Substitutions in a minibinder against prophage pi2 protein 38

The target was prophage pi2 protein 38 from Clostridia, or possibly one domain of it, with this sequence: MTQPEFYNLIQSAGYPVVYHSFKASEEDPTKPPYIIYLITGSNNIGADNKVKVKINKYRVELYTSKKDLEAEQSLENVFDNASIFYDKVEVYIDTESMLQIIYEVEI

The starting design was a 78-residue minibinder: GIPKGLTKKNYDEARKEASKYISNGEFDKAMEKMKEDITANDVLKMAESVAKDEEAAEEILNILMYAYSIIKFRLKNQ

All structures and outcomes here were computed rather than measured, and binding was predicted from a model's score for the interface.

The first mutant changed binder Arg74 to His, which was predicted to be neutral. In helix 4, Arg74 had formed a salt bridge with target Asp28, whereas the shorter, mostly uncharged histidine only grazed target Pro29. Binder Ala40 also lost its contact with target Tyr7, and binder Asn62 its hydrogen bond to target Gln3. The salt bridge therefore seemed to contribute little. The starting design remained the running best.

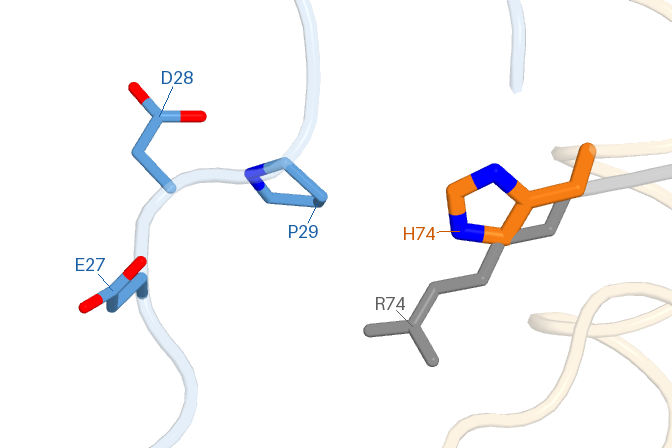
Binder Arg74 to His near target Glu27, Asp28 and Pro29, with the old side chain in gray, the new one in orange and target residues in blue. These views use one predicted model apiece and draw its polar contacts as dashes; the text follows the consensus of the predictions, so the two can differ.

Changing binder Asn41 to Phe was predicted to be strongly deleterious. The asparagine, in helix 3, had only brushed target Pro4, and the mutant could not be placed on the target with confidence. A bulky ring may have crowded this approach or disturbed the binder's own packing, though so light an original contact explained little. Asn41 was kept.

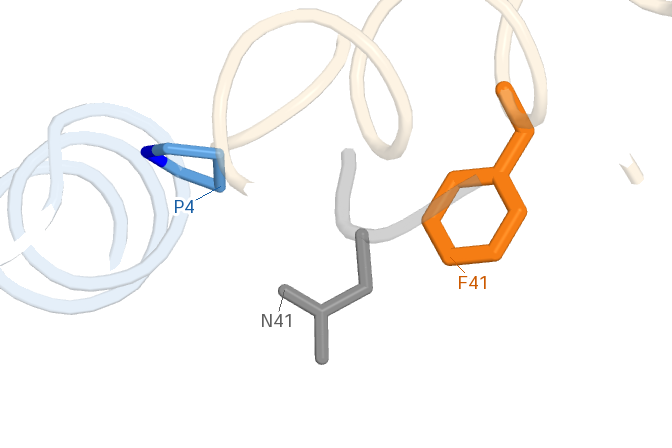
Binder Asn41 to Phe beside target Pro4, with the mutant laid onto the earlier design's pose.

A mutant combining binder Ala14 to Glu and Tyr66 to Leu was far inferior by the score. Ala14, in helix 1, had lain at the edge of target Phe22, while Tyr66, in helix 4, had packed against target Tyr19 and Phe22. No reliable binding mode emerged. Leucine may have been a poor replacement for a broad ring among aromatic neighbors, but the effect of the glutamate could not be separated from this. Both substitutions were dropped.

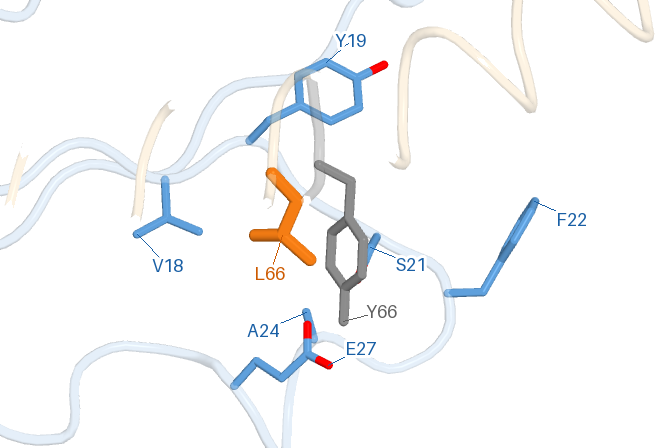
Binder Tyr66 to Leu among target Val18, Tyr19, Ser21 and Phe22.

Binder Asn62 to Gln was predicted to be deleterious. From helix 4, the asparagine had hydrogen-bonded to target Gln3 and Tyr19 and also rested against Tyr19. Glutamine offers the same amide on a chain one methylene longer, yet the mutant's position on the target was uncertain. The hydrogen bonds probably depended on the shorter reach, and Asn62 stayed.

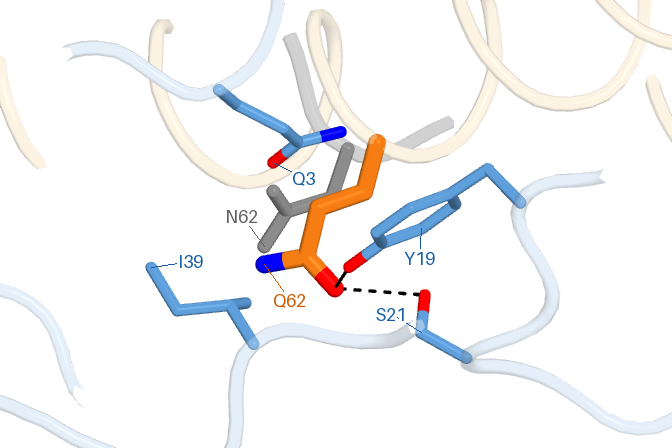
Binder Asn62 to Gln with target Gln3, Tyr19, Ser21 and Ile39.

Replacing binder Met65 with Leu gave a mutant that was inferior by the score. The methionine, in helix 4, had reached target Gln3, Tyr7 and Tyr19, but leucine touched only Tyr19. Packing was also lost from binder Ala40 to target Tyr7, from binder Leu61 to target Pro4, and from binder Phe73 to target Val18. Hydrophobicity alone appeared insufficient here, since a long, flexible side chain can fit between neighbors that a shorter, branched one misses. Met65 was retained.

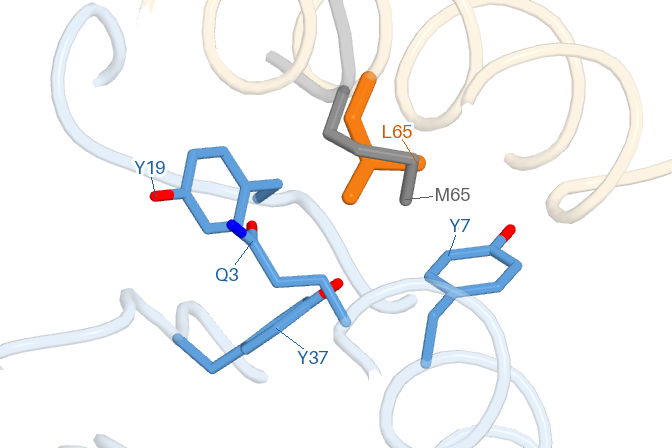
Binder Met65 to Leu among target Gln3, Tyr7, Tyr19 and Tyr37.

Binder Thr7 to His together with Leu61 to Phe was predicted to be deleterious. Thr7 sat in a loop without any lasting contact with the target, while Leu61, in helix 4, had packed against target Pro4. The model found no dependable arrangement for the complex. The larger ring at position 61 was the more obvious suspect, though an effect of histidine on the binder's loop could not be excluded. Neither was carried forward.

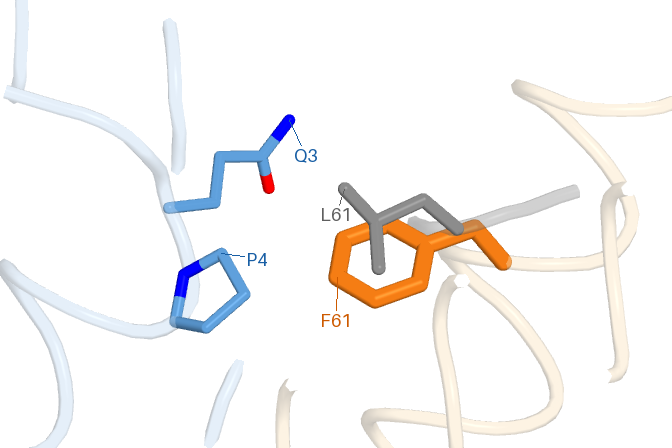
Binder Leu61 to Phe beside target Gln3 and Pro4.

The pairing of binder Glu13 to Met and Ala14 to Asn was far inferior by the score. Both positions lay in helix 1, where Glu13 had skimmed target Phe22 and Ser25, and Ala14 had skimmed Phe22. The mutant did not dock convincingly. Asparagine supports a helix less well than alanine, which might have mattered, but these faint contacts did not account for so large a loss. The running best was unchanged.

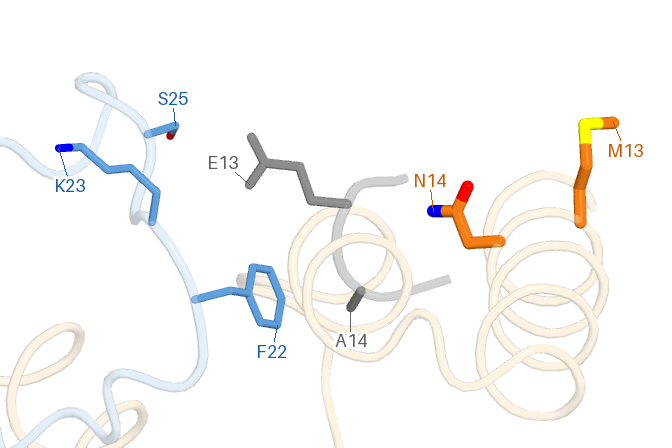
Binder Glu13 to Met and Ala14 to Asn near target Phe22, Lys23 and Ser25, laid onto the earlier design's pose.

For binder Ser69 to His with Phe73 to Leu, the prediction was strongly deleterious. Ser69, in helix 4, had nestled against target Tyr7 and Val18 and hydrogen-bonded to the backbone of target Tyr19. One turn along, Phe73 had covered target Pro16, Val17, Val18, Thr30 and Tyr34. The mutant had no trustworthy pose, so it did not show whether enlarging one side chain or trimming the other was responsible. It was set aside.

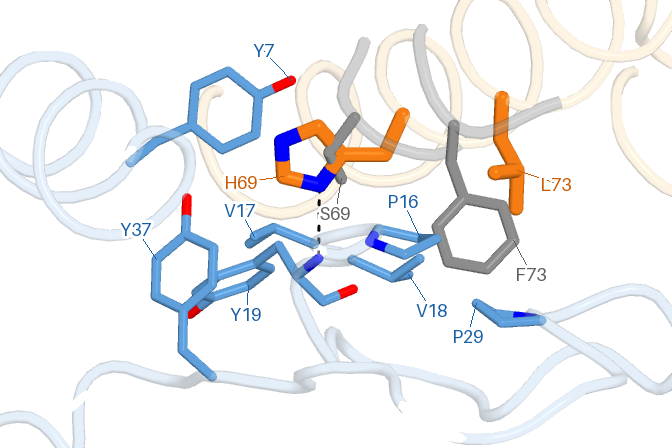
Binder Ser69 to His and Phe73 to Leu with target Tyr7, Pro16, Val17, Val18, Tyr19 and Pro29.

On its own, binder Ser69 to His was also predicted to be strongly deleterious. This substitution was thus enough to leave the complex without a convincing pose. Serine's hydroxyl had reached the backbone of target Tyr19, which requires the helix to lie close to the target's strand. An imidazole ring probably could not fit there beside target Tyr7 and Val18. Histidine was not adopted.

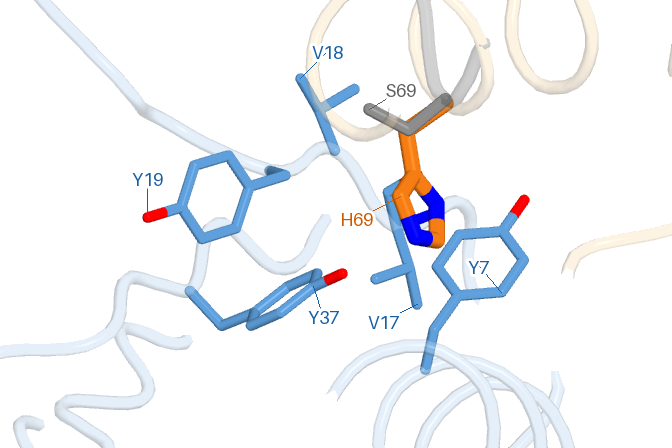
Binder Ser69 to His among target Tyr7, Val18 and Tyr19, laid onto the earlier design's pose.

Binder Glu13 to Leu with Ile63 to Met was predicted to be neutral. Position 13 exchanged its light contacts with target Phe22 and Ser25 for an equally light one with target Lys23. In helix 4, Ile63 had just reached target Ser21, whereas methionine packed against target Phe22. Meanwhile binder Tyr66 lost its packing with target Tyr19 and Phe22, and binder Phe73 with target Tyr34. The gain and losses may have canceled, and the starting design remained the running best.

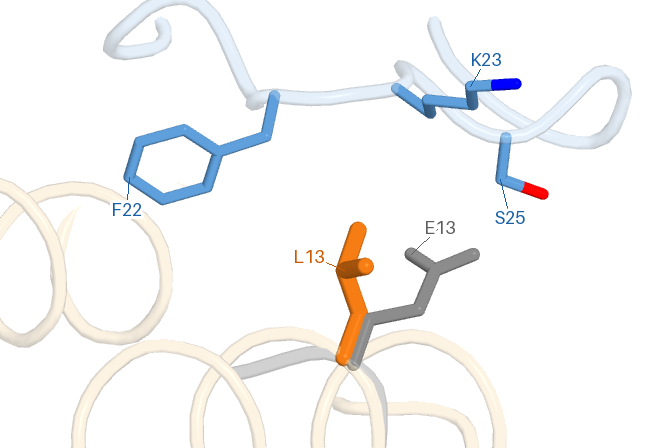
Binder Glu13 to Leu near target Phe22, Lys23 and Ser25.

Taken alone, binder Phe73 to Leu was superior by the score. Leucine kept the contacts with target Pro16 and Thr30 and added Pro29, while giving up Val17, Val18 and Tyr34. Binder Leu61 also left target Pro4, and the salt bridge between binder Arg74 and target Asp28 disappeared. These contacts did not readily explain the gain, although a smaller aliphatic side chain may have sat more comfortably against the proline-containing loops. This mutant became the running best.

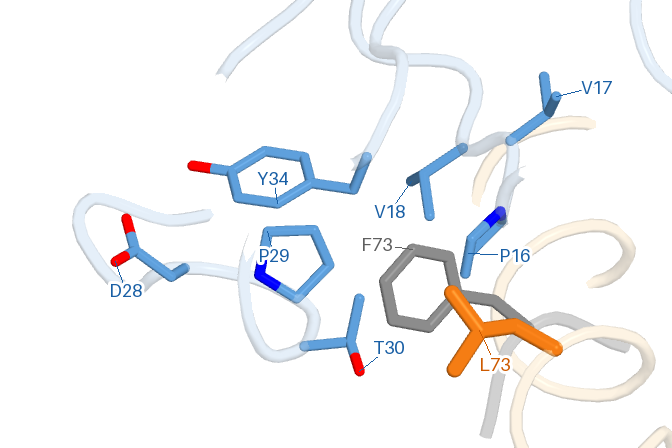
Binder Phe73 to Leu with target Pro16, Val17, Val18, Pro29, Thr30 and Tyr34.

On that background, binder Glu13 to Lys with Ser69 to Gln was predicted to be strongly deleterious. Glu13 had now been resting against target Ala24, and Ser69 still held its place by target Tyr7, Val18 and the Tyr19 backbone. No confident complex was obtained. Glutamine, like histidine, was plausibly too large for position 69, but the charge reversal near target Lys23 could also have contributed. Both were discarded.

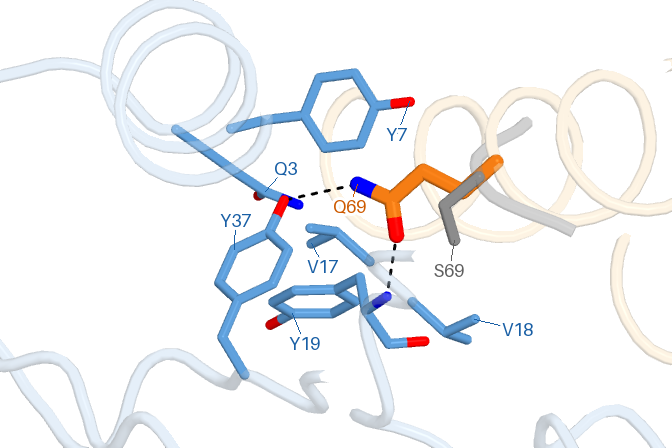
Binder Ser69 to Gln among target Gln3, Tyr7, Val18 and Tyr19.

The mutant carrying binder Glu13 to Leu and Ala40 to Asn was far inferior by the score. Glu13 had contacted target Ala24, and Ala40, in helix 3, had fitted against target Pro4 and Tyr7. The model could not settle on a pose. Leu13 had appeared earlier in a neutral mutant, so suspicion fell on the larger, polar asparagine at a spot suited to a methyl group, although it was never tested alone. The running best stood.

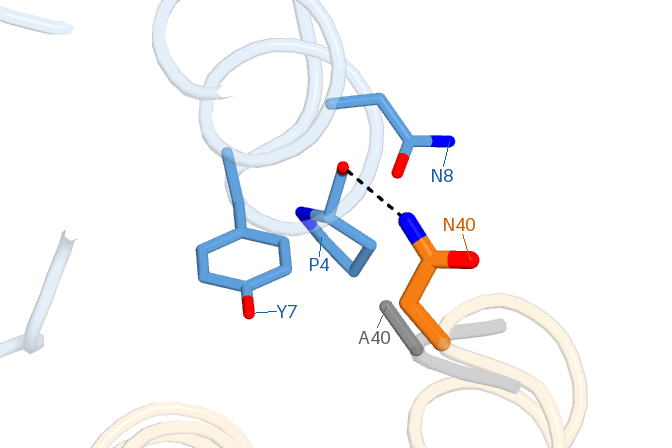
Binder Ala40 to Asn beside target Pro4, Tyr7 and Asn8.

Binder Ser69 to Thr was predicted to be beneficial. Threonine preserved both the packing against target Tyr7 and Val18 and the hydrogen bond to the backbone of target Tyr19. Elsewhere, binder Lys9 gained a salt bridge with target Glu26. The added methyl group probably filled the site more snugly while leaving the hydroxyl in place, something neither histidine nor glutamine could offer. Thr69 joined Leu73 in the running best.

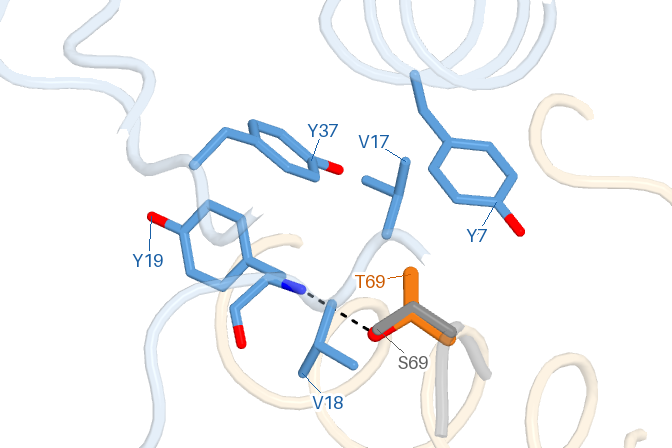
Binder Ser69 to Thr among target Tyr7, Val17, Val18, Tyr19 and Tyr37.

Changing binder Ala14 to Asp was predicted to be strongly deleterious. Alanine had made only marginal contact with target Phe22, and with aspartate the binder had no well-defined position on the target. In this setting the carboxylate may have lacked a favorable environment, but the contacts gave no firm explanation. The substitution was not kept in this round.

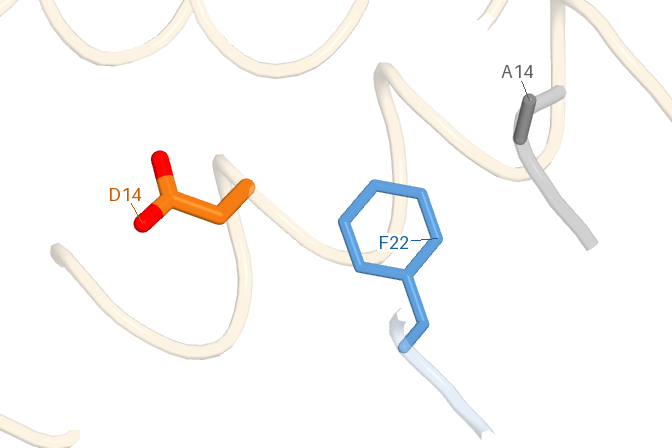
Binder Ala14 to Asp beside target Phe22, laid onto the earlier design's pose.

Binder Asn24 to Lys combined with Leu44 to Gln was superior by the score. Position 24, in helix 2, made no persistent contact with the target before or after. In helix 3, glutamine packed against target Pro4 as leucine had, and the salt bridge between binder Lys9 and target Glu26 was lost. The contacts did not explain the improvement, and neither substitution could be credited separately, though position 44 evidently tolerated a polar side chain. Both entered the running best.

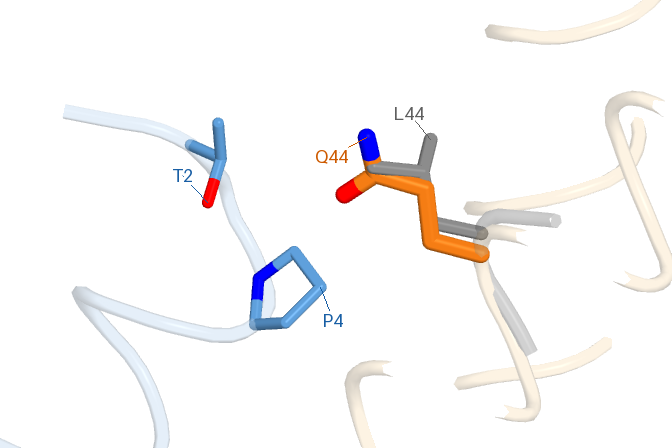
Binder Leu44 to Gln near target Thr2 and Pro4.

Binder Ala14 to Asp together with Ala67 to Ile was predicted to be beneficial. Neither alanine had been in steady contact with the target in the running best. Asp14 now packed against target Phe22 and formed a salt bridge with target Lys23, while Ile67, in helix 4, lightly touched Phe22. Binder Tyr66 gained packing with target Val18 and Lys23 and a hydrogen bond to target Glu26. Isoleucine may have helped seat this target loop so that aspartate could find a partner for its charge. However, Lys24 and Gln44 had also entered the binder since Asp14 was tried alone, so the reversal could not be assigned to Ile67. Both substitutions were kept.

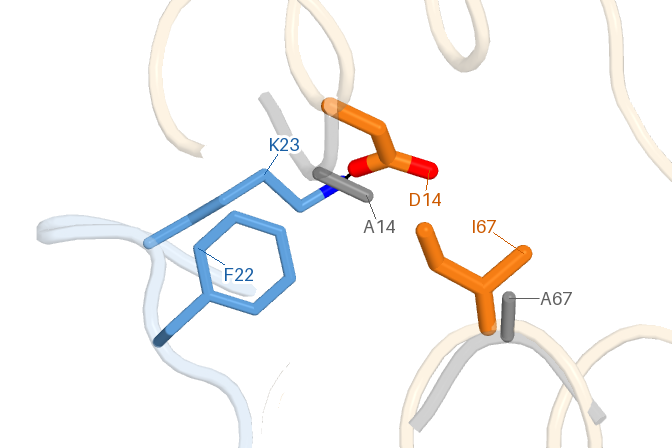
Binder Ala14 to Asp and Ala67 to Ile with target Phe22 and Lys23.

That mutant was the best overall, far superior to the starting design by the score and with a confidently predicted interface. It carried Ala14 to Asp, Asn24 to Lys, Leu44 to Gln, Ala67 to Ile, Ser69 to Thr and Phe73 to Leu, giving this sequence: GIPKGLTKKNYDEDRKEASKYISKGEFDKAMEKMKEDITANDVQKMAESVAKDEEAAEEILNILMYIYTIIKLRLKNQ

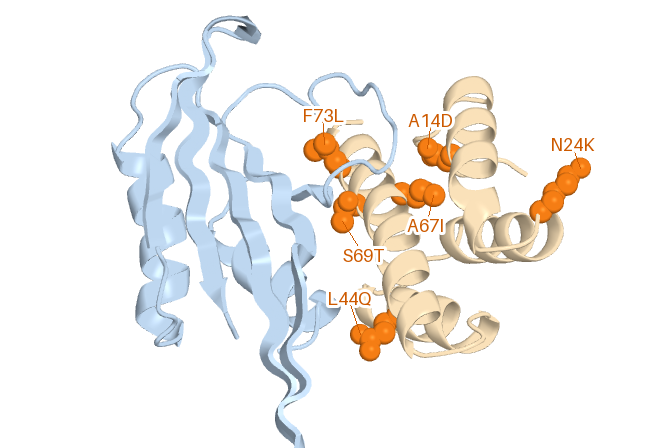
The whole final complex, with the target in pale blue, the binder in pale orange and side chains that differ from the start as orange spheres.

The predictions favored an interface carried by binder helix 4 lying across target Gln3, Tyr7, Val18 and Tyr19. On the binder, they preferred a short amide at position 62 for hydrogen bonds to target Gln3 and Tyr19, a flexible methionine at 65, and a small hydroxyl residue at 69, ideally threonine, for the target's Tyr19 backbone. Leucine was preferred to phenylalanine at 73, against target Pro16, Pro29 and Thr30. Binder Tyr66 made broad contact from target Val18 to Glu26, and binder Ala40 fitted closely against target Pro4 and Tyr7, although neither was varied alone.

Around this core, the best model surrounded target Phe22 with binder Asp14, Glu17, Ile63 and Tyr66. It paired binder Glu13 and Asp14 with target Lys23, and binder Glu54 and Glu58 with target Lys54, while the salt bridges to target Glu26 and Asp28 appeared dispensable. The predictions argued against large side chains at binder position 69, glutamine at 62, leucine at 65 and phenylalanine at 41, and less certainly against added bulk at 40 and 61. They favored Asp14 only in the company of Ile67, Lys24 and Gln44, so it should not be assumed to transfer on its own.